Client: The target is a helix-turn-helix DNA-binding protein from a viral metagenome: MQTVKYDTSETGWRTILKDYAADLLEKFILEWRLEGKTFEMNSGEAFRYESKQLEEQDRTISRASIIFALNDMVDMGLLAYRDKTGKGGHHRVYSLAMTPLQLEVYVVTNILQRVRDTWPDVYQKVVEVVQ

The starting binder is this nanobody: QVQLVESGGGSAQPGGSLRLSCAVSGSIDEIINMGWFRQAPGKQRELVARITSKGDAPNYADSVKGRFTISRDNGWNTVYLQSNSLKPEDSAVYYCNVLIFYESLLIVYNYWGQGTQVTVSS

Folding the sequences together gives this model.
């Protein structure tokens, strides 16, 4: 799998994703909770959404960066896509690859399994204390 | 536990075809997705193709799109990769992958096969 960097200075999805990628994933999660699995965005819609979020911070982003972020999240298994034929030819339409609960469990499980595999004795002692 | 057994690898000529199969057995609950990854020497493992549960369209790496087709049986016991128009750059170890959600345990497991070698003559 792709390498995931854990940023202890962040919370939420920014813990494992760049801020603009986390914003996009959070949008998919919010809309899934409102409308279910039918919510989709293409890269243009994602670009317009995130450009608006960053504008409030006096920042900009390229459409190429948005496309890279979406496809990186596909590679990570957080998003899926389907091809759609329409105006302008073929393009990808992105959606959540799993339910929001499954996404959270997926990430937590992967992090904990990696920590447990790396330091099994320390992991066991820490889990007993923190619980 | 879950066991994944790949088969169908081997040698091919450029322009040839191979069909990879992956049999999945063991403690299976809700399958989130199945897929194929590959790793060439000195390179990172990369996604080749993935299919999600509930019939979403398959996702493919750009390098194989139009040449490779992922499919599965109705029971999710076997996932296939039909690899056509093979090129030397397709040479790699191909790994089957299954992502399973166990709701009662509230856990997601990522299961990997042992890999099957695909070698395309240059």

Where do they meet?

Consultant: Every structure and outcome here is computed, with nothing measured. Numbering runs sequentially along each chain.

The binder's CDR3 lays Leu99, Phe101, Leu106 and Val108 against a target helix bearing Leu101, Gln102, Val105 and Tyr106. In CDR1, Glu30 hydrogen-bonds to target Gln102, and Ile32 rests on target Met98 and Gln102. Along a target strand, CDR2's Asn59 and framework Tyr60 hydrogen-bond to Tyr81. Framework Asp62 and Lys65 form salt bridges with target Arg92 and Asp83, respectively.

Client: Is the N59F, L106T, I107Y mutant a stronger binder?

Consultant: No, it is predicted to be far weaker, so the start remains our template, the best design so far. It cannot be placed reliably. Binder Asn59 bonds to target Tyr81's backbone, which a phenylalanine side chain cannot do, but the CDR3 changes beside target Val105 may also hurt.

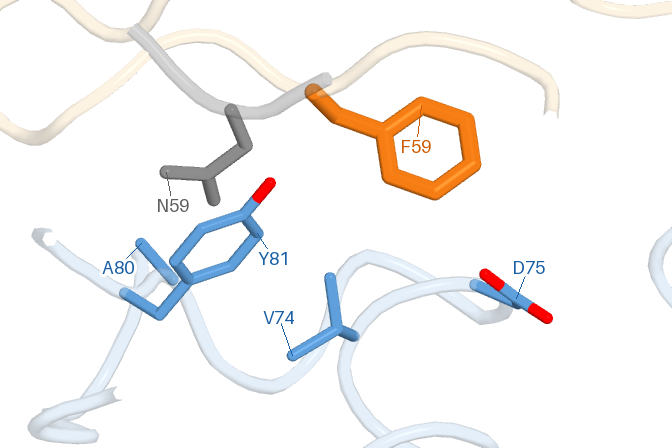
N59F beside target Val74, Asp75, Ala80 and Tyr81, with the old side chain gray, the new orange and target residues blue. Throughout, dashed lines are the polar contacts of just the one model drawn; the text goes by what most predictions agree on, which may be fewer bonds.

Client: How does P58E affect recognition of the target?

Consultant: Predicted recognition improves, and this becomes the template. The CDR2 proline has no lasting contact; glutamate grazes target Tyr81, and binder Asn59 now also meets target Val74. Removing proline may let the backbone settle.

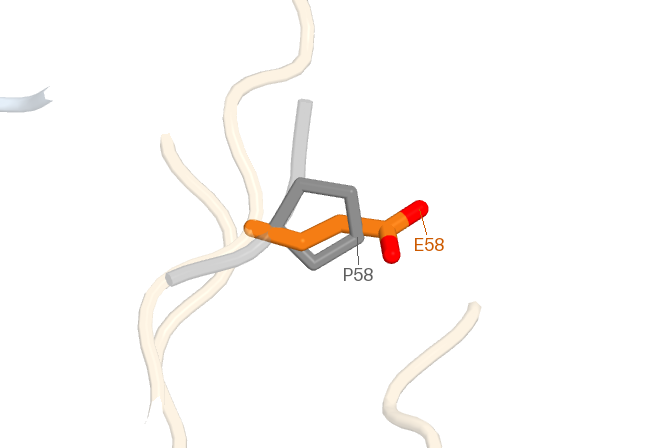
P58E, with no target residue near enough to draw.

Client: Is T52V, G55A, V108F an improvement over the template?

Consultant: Yes, a predicted improvement, and all three are kept. Binder Phe108 covers target Met98 and Gln102 besides the Val105 and Tyr106 that valine reaches. In CDR2, Val52 adds target Ala80 to its Ala97 contact, while Ala55 touches only lightly. Broader nonpolar packing plausibly outweighs the losses, including binder Arg50's hydrogen bond to target Val74, though no change is isolated.

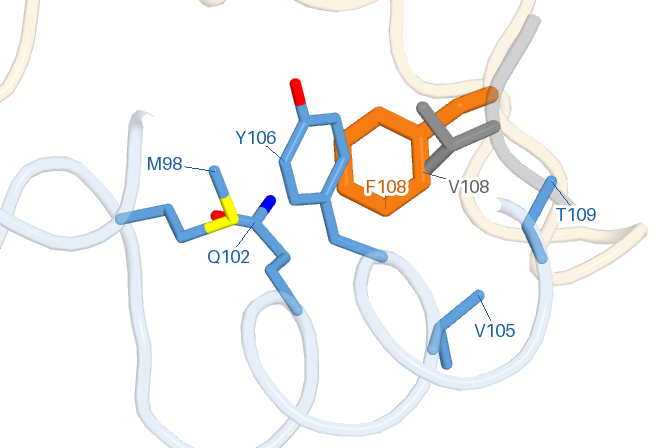
V108F among target Met98, Gln102, Val105 and Tyr106.

Client: Is K54R a gain or a loss?

Consultant: Seemingly a wash in the predictions, so lysine stays. Both long, positive side chains reach from CDR2 to target Met98; arginine also meets target Thr99, without evident benefit.

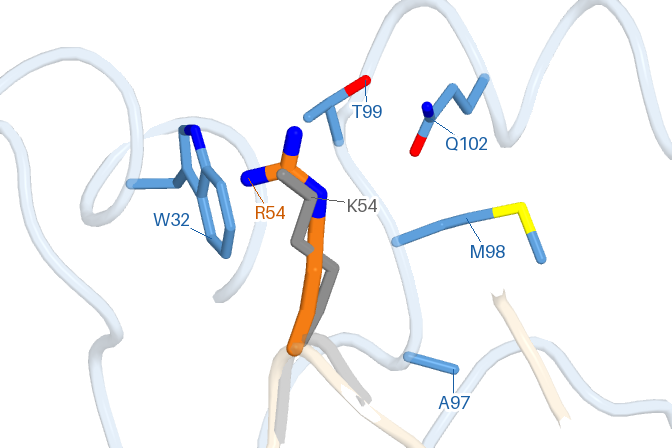
K54R near target Trp32, Ala97, Met98 and Thr99.

Client: Does R50Q, A55D bind more strongly?

Consultant: No, predicted binding is far weaker, with no dependable placement. In the template, binder Arg50 brushes target Val74 and Gly77, while binder Ala55 skims target Ala80 and Leu96. A charged aspartate may suit those nonpolar neighbours poorly, but losing arginine could also matter.

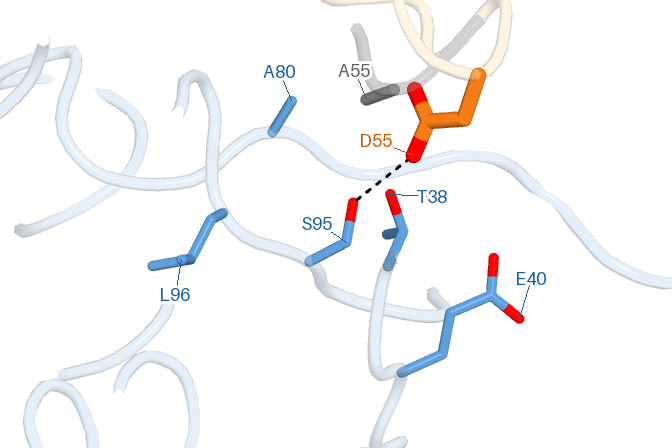
A55D near target Glu40, Ala80, Ser95 and Leu96.

Client: What do D56E, E58R and F101Y together do to recognition?

Consultant: Modelled recognition suffers, and the template stands. Binder positions 56 and 58 still only graze target Arg82 and Tyr81, while binder Tyr101 keeps target Gln102 and adds Val105. These contacts don't explain the decline.

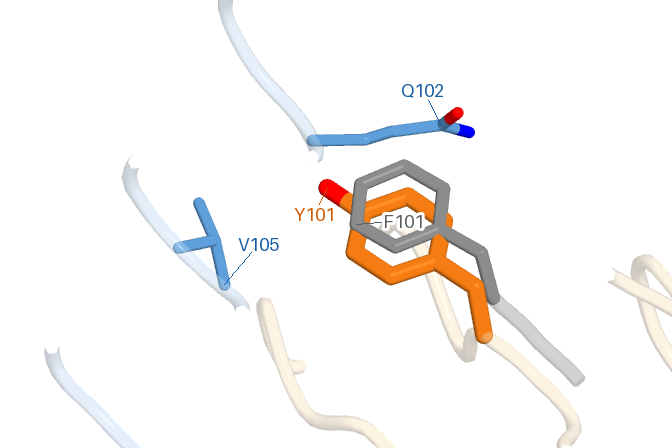
F101Y beside target Gln102 and Val105.

Client: Does R50F, N59D, F108Y improve on the template?

Consultant: No, it's a large predicted step backward, and its bound position is uncertain. Aspartate lacks the hydrogen-bond donor that binder Asn59 offers target Tyr81. Binder Tyr108 adds a hydroxyl to a ring that lies against the target helix, and position 50 loses its charge. Any of these might be responsible.

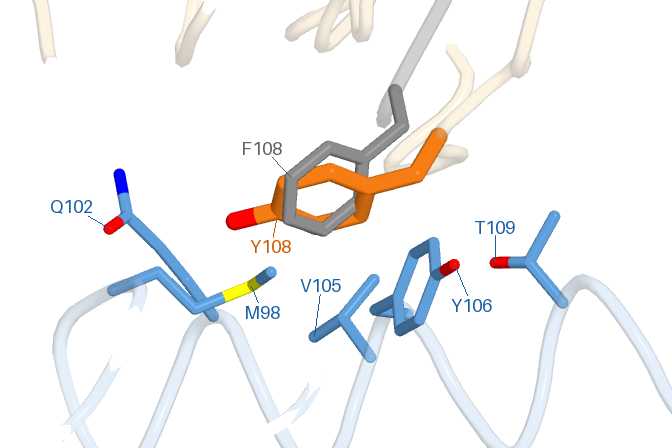
F108Y among target Met98, Gln102, Val105 and Tyr106.

Client: Would you call F101L a gain or a loss?

Consultant: Seemingly a large loss in computed binding, so phenylalanine stays. Leucine still touches target Gln102, but binder Glu30 loses its hydrogen bond to that residue. Because this change comes alone, I infer that a broad, flat ring helps organise this patch.

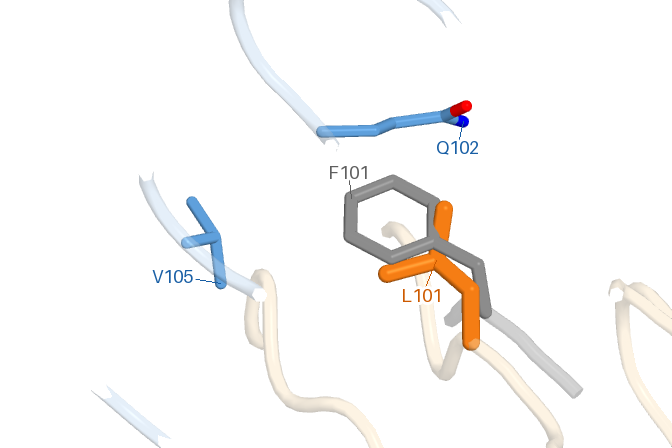
F101L beside target Gln102 and Val105.

Client: Is the M34L, K54Q, F108I mutant stronger?

Consultant: No, it is expected to bind about as well and isn't kept. Binder Ile108 gives up target Met98 but holds the helix. Binder Gln54 adds target Lys37 and Ala97, and position 34 stays out of contact. Binder Ile32 and Leu106 gain packing against target Gln102 and Leu101, respectively, perhaps offsetting the missing ring.

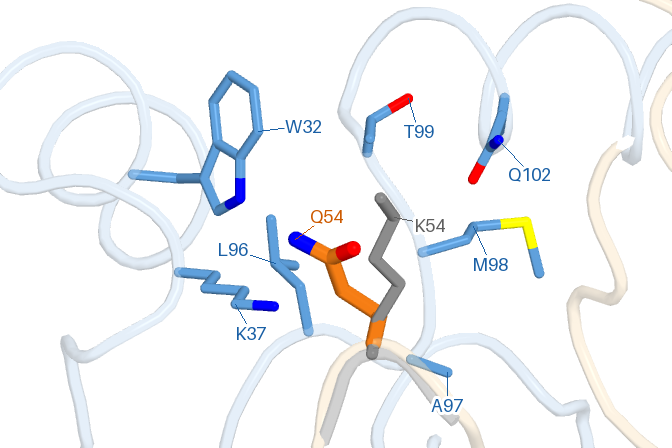
K54Q near target Lys37, Ala97 and Met98.

Client: Help me understand the effect of N59Q with L106F.

Consultant: Predicted recognition suffers, so neither is kept. Binder Gln59 lies against target Ala80 and Tyr81 but lacks asparagine's bond to the backbone, perhaps because its amide extends too far. Binder Phe106 meets target Leu101 and Val105 more fully than leucine does. I suspect the lost bond, though the changes aren't separated.

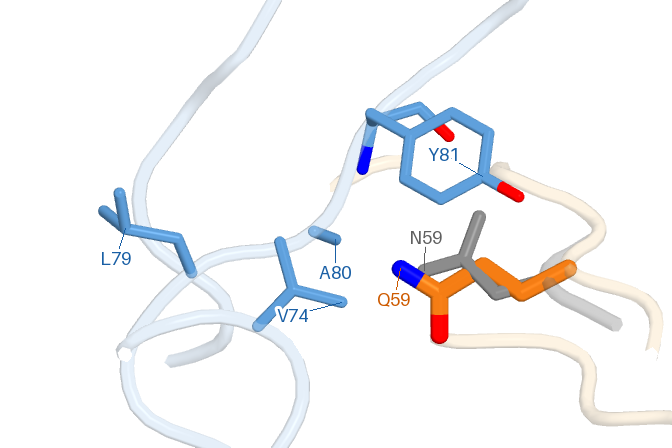
N59Q beside target Val74, Leu79, Ala80 and Tyr81.

Client: Is S53V an improvement?

Consultant: No, it's predicted to be on par, and the template stays. Neither serine nor valine at this CDR2 position keeps contact with the target.

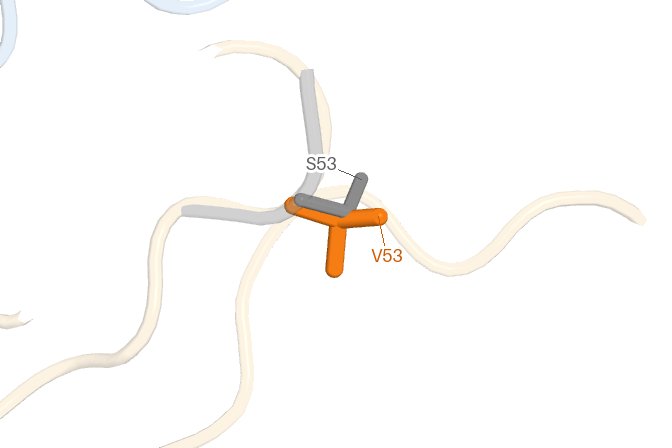
S53V, with no target residue close enough to show.

Client: Is V52T with F108I a gain or a loss?

Consultant: Seemingly neither, by prediction, so the template holds. Binder Thr52 meets target Ala80 and Ala97 as the similarly shaped valine does, while binder Ile108 again misses target Met98. Binder Arg50 regains its bond to target Val74 as binder Tyr60 loses its bond to target Tyr81. The earlier gain thus apparently doesn't require the Val52 and Phe108 pairing.

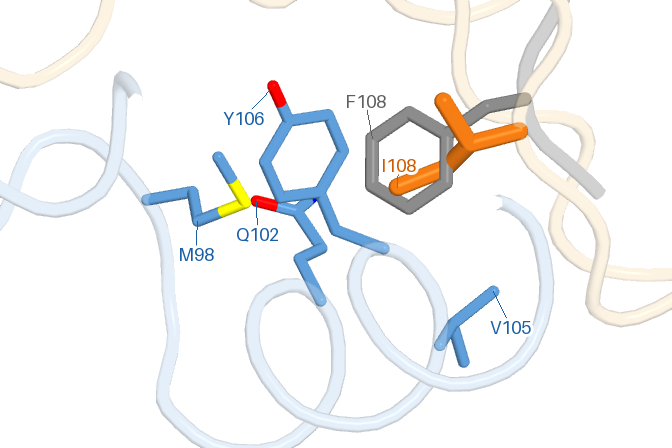
F108I among target Met98, Gln102, Val105 and Tyr106.

Client: Does M34I make a stronger binder?

Consultant: No, modelled binding is about the same, and methionine stays. Neither side chain at this CDR1 position engages the target. Binder Arg50 recovers its bond to target Val74's backbone, apparently to little effect.

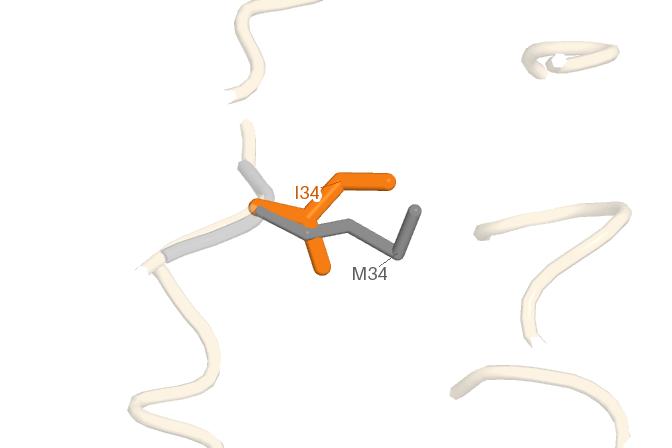
M34I, with no target residue within drawing range.

Client: How does I32W affect recognition?

Consultant: Predicted recognition suffers greatly, so isoleucine stays. Binder Ile32 rests on target Met98, whereas the mutant has no trustworthy bound arrangement. Tryptophan may be too bulky for that space.

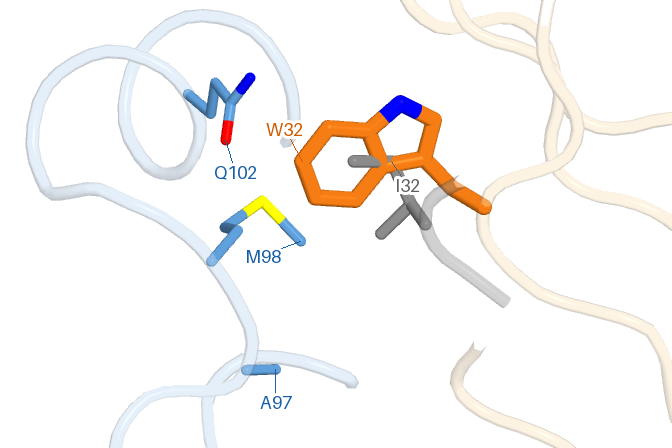
I32W near target Ala97, Met98 and Gln102.

Client: Is R50S, N59L, F101N better than the template?

Consultant: No, it's a major step backward in the predictions, with no reliable fit. Leucine cannot reproduce binder Asn59's bond to target Tyr81, asparagine removes the ring against target Gln102, and serine lacks arginine's reach toward target Val74. Their separate costs are unknown.

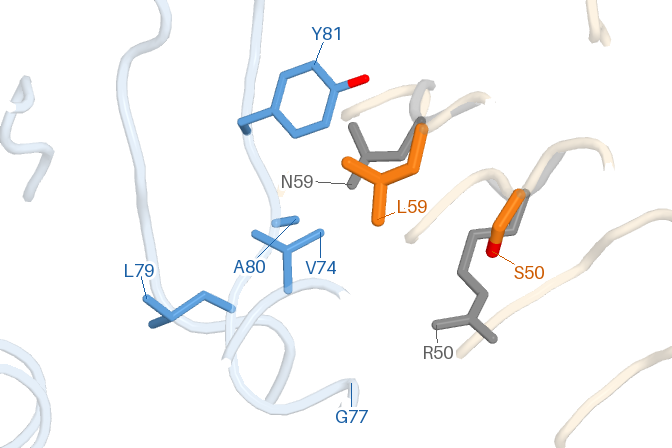
N59L and R50S, laid onto the template's pose, near target Val74, Gly77 and Tyr81.

Client: And is I100A with F101W a gain or a loss?

Consultant: Seemingly a gain in predicted binding, and it becomes the template. Binder Trp101 spans target Gln102 and Val105, where the template's phenylalanine rests only on Gln102. Binder position 100 has no lasting contact either way. Binder Lys65 gains a hydrogen bond to target Tyr81, while binder Lys54 leaves target Met98. The larger ring plausibly helps, but it isn't isolated, and tyrosine also reaches Val105 in a mutant that fares worse.

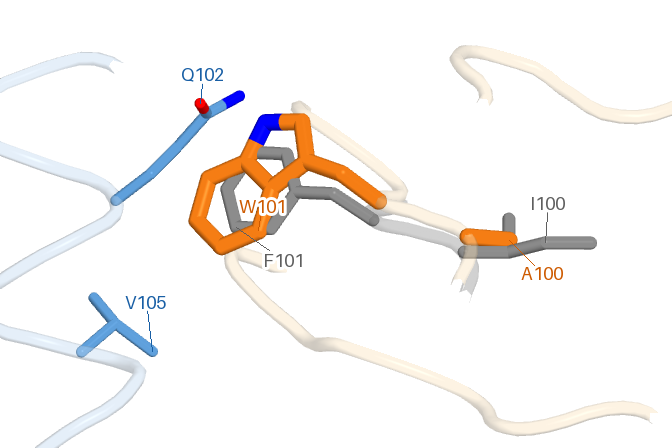
F101W and I100A, with target Gln102 and Val105.

Client: Which design is best overall?

Consultant: That one, carrying P58E, T52V, G55A, I100A, F101W and V108F. It is predicted to bind far better than the start, with a confidently modelled interface: QVQLVESGGGSAQPGGSLRLSCAVSGSIDEIINMGWFRQAPGKQRELVARIVSKADAENYADSVKGRFTISRDNGWNTVYLQSNSLKPEDSAVYYCNVLAWYESLLIFYNYWGQGTQVTVSS

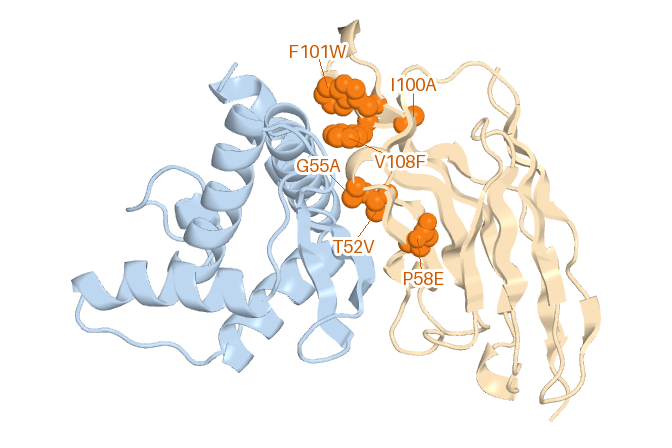
The final complex, target pale blue and binder pale orange, with side chains that differ from the start as orange spheres.

Client: So what does this target want from a binder?

Consultant: The predictions favor hydrophobic cover over target Met98 and the helix bearing Gln102, Val105 and Tyr106. On the binder, that means an aromatic ring at 101, tryptophan in the best design, and phenylalanine or isoleucine at 108, supported by Leu99, Ile32 and Glu30's hydrogen bond.

At the target's Tyr81 strand, they favor precise polar contacts from binder Asn59, the Tyr60 backbone and Lys65, which also pairs with target Asp83. Nearby in the binder, glutamate beats proline at 58, and compact residues suit 52 and 55. Positions 34, 53 and 54 tolerate the changes tried.

They argue against leucine at binder position 101 and tryptophan at 32. Replacing binder Asn59 or Arg50, or putting aspartate at 55, also looks risky, though that evidence comes only from combined changes.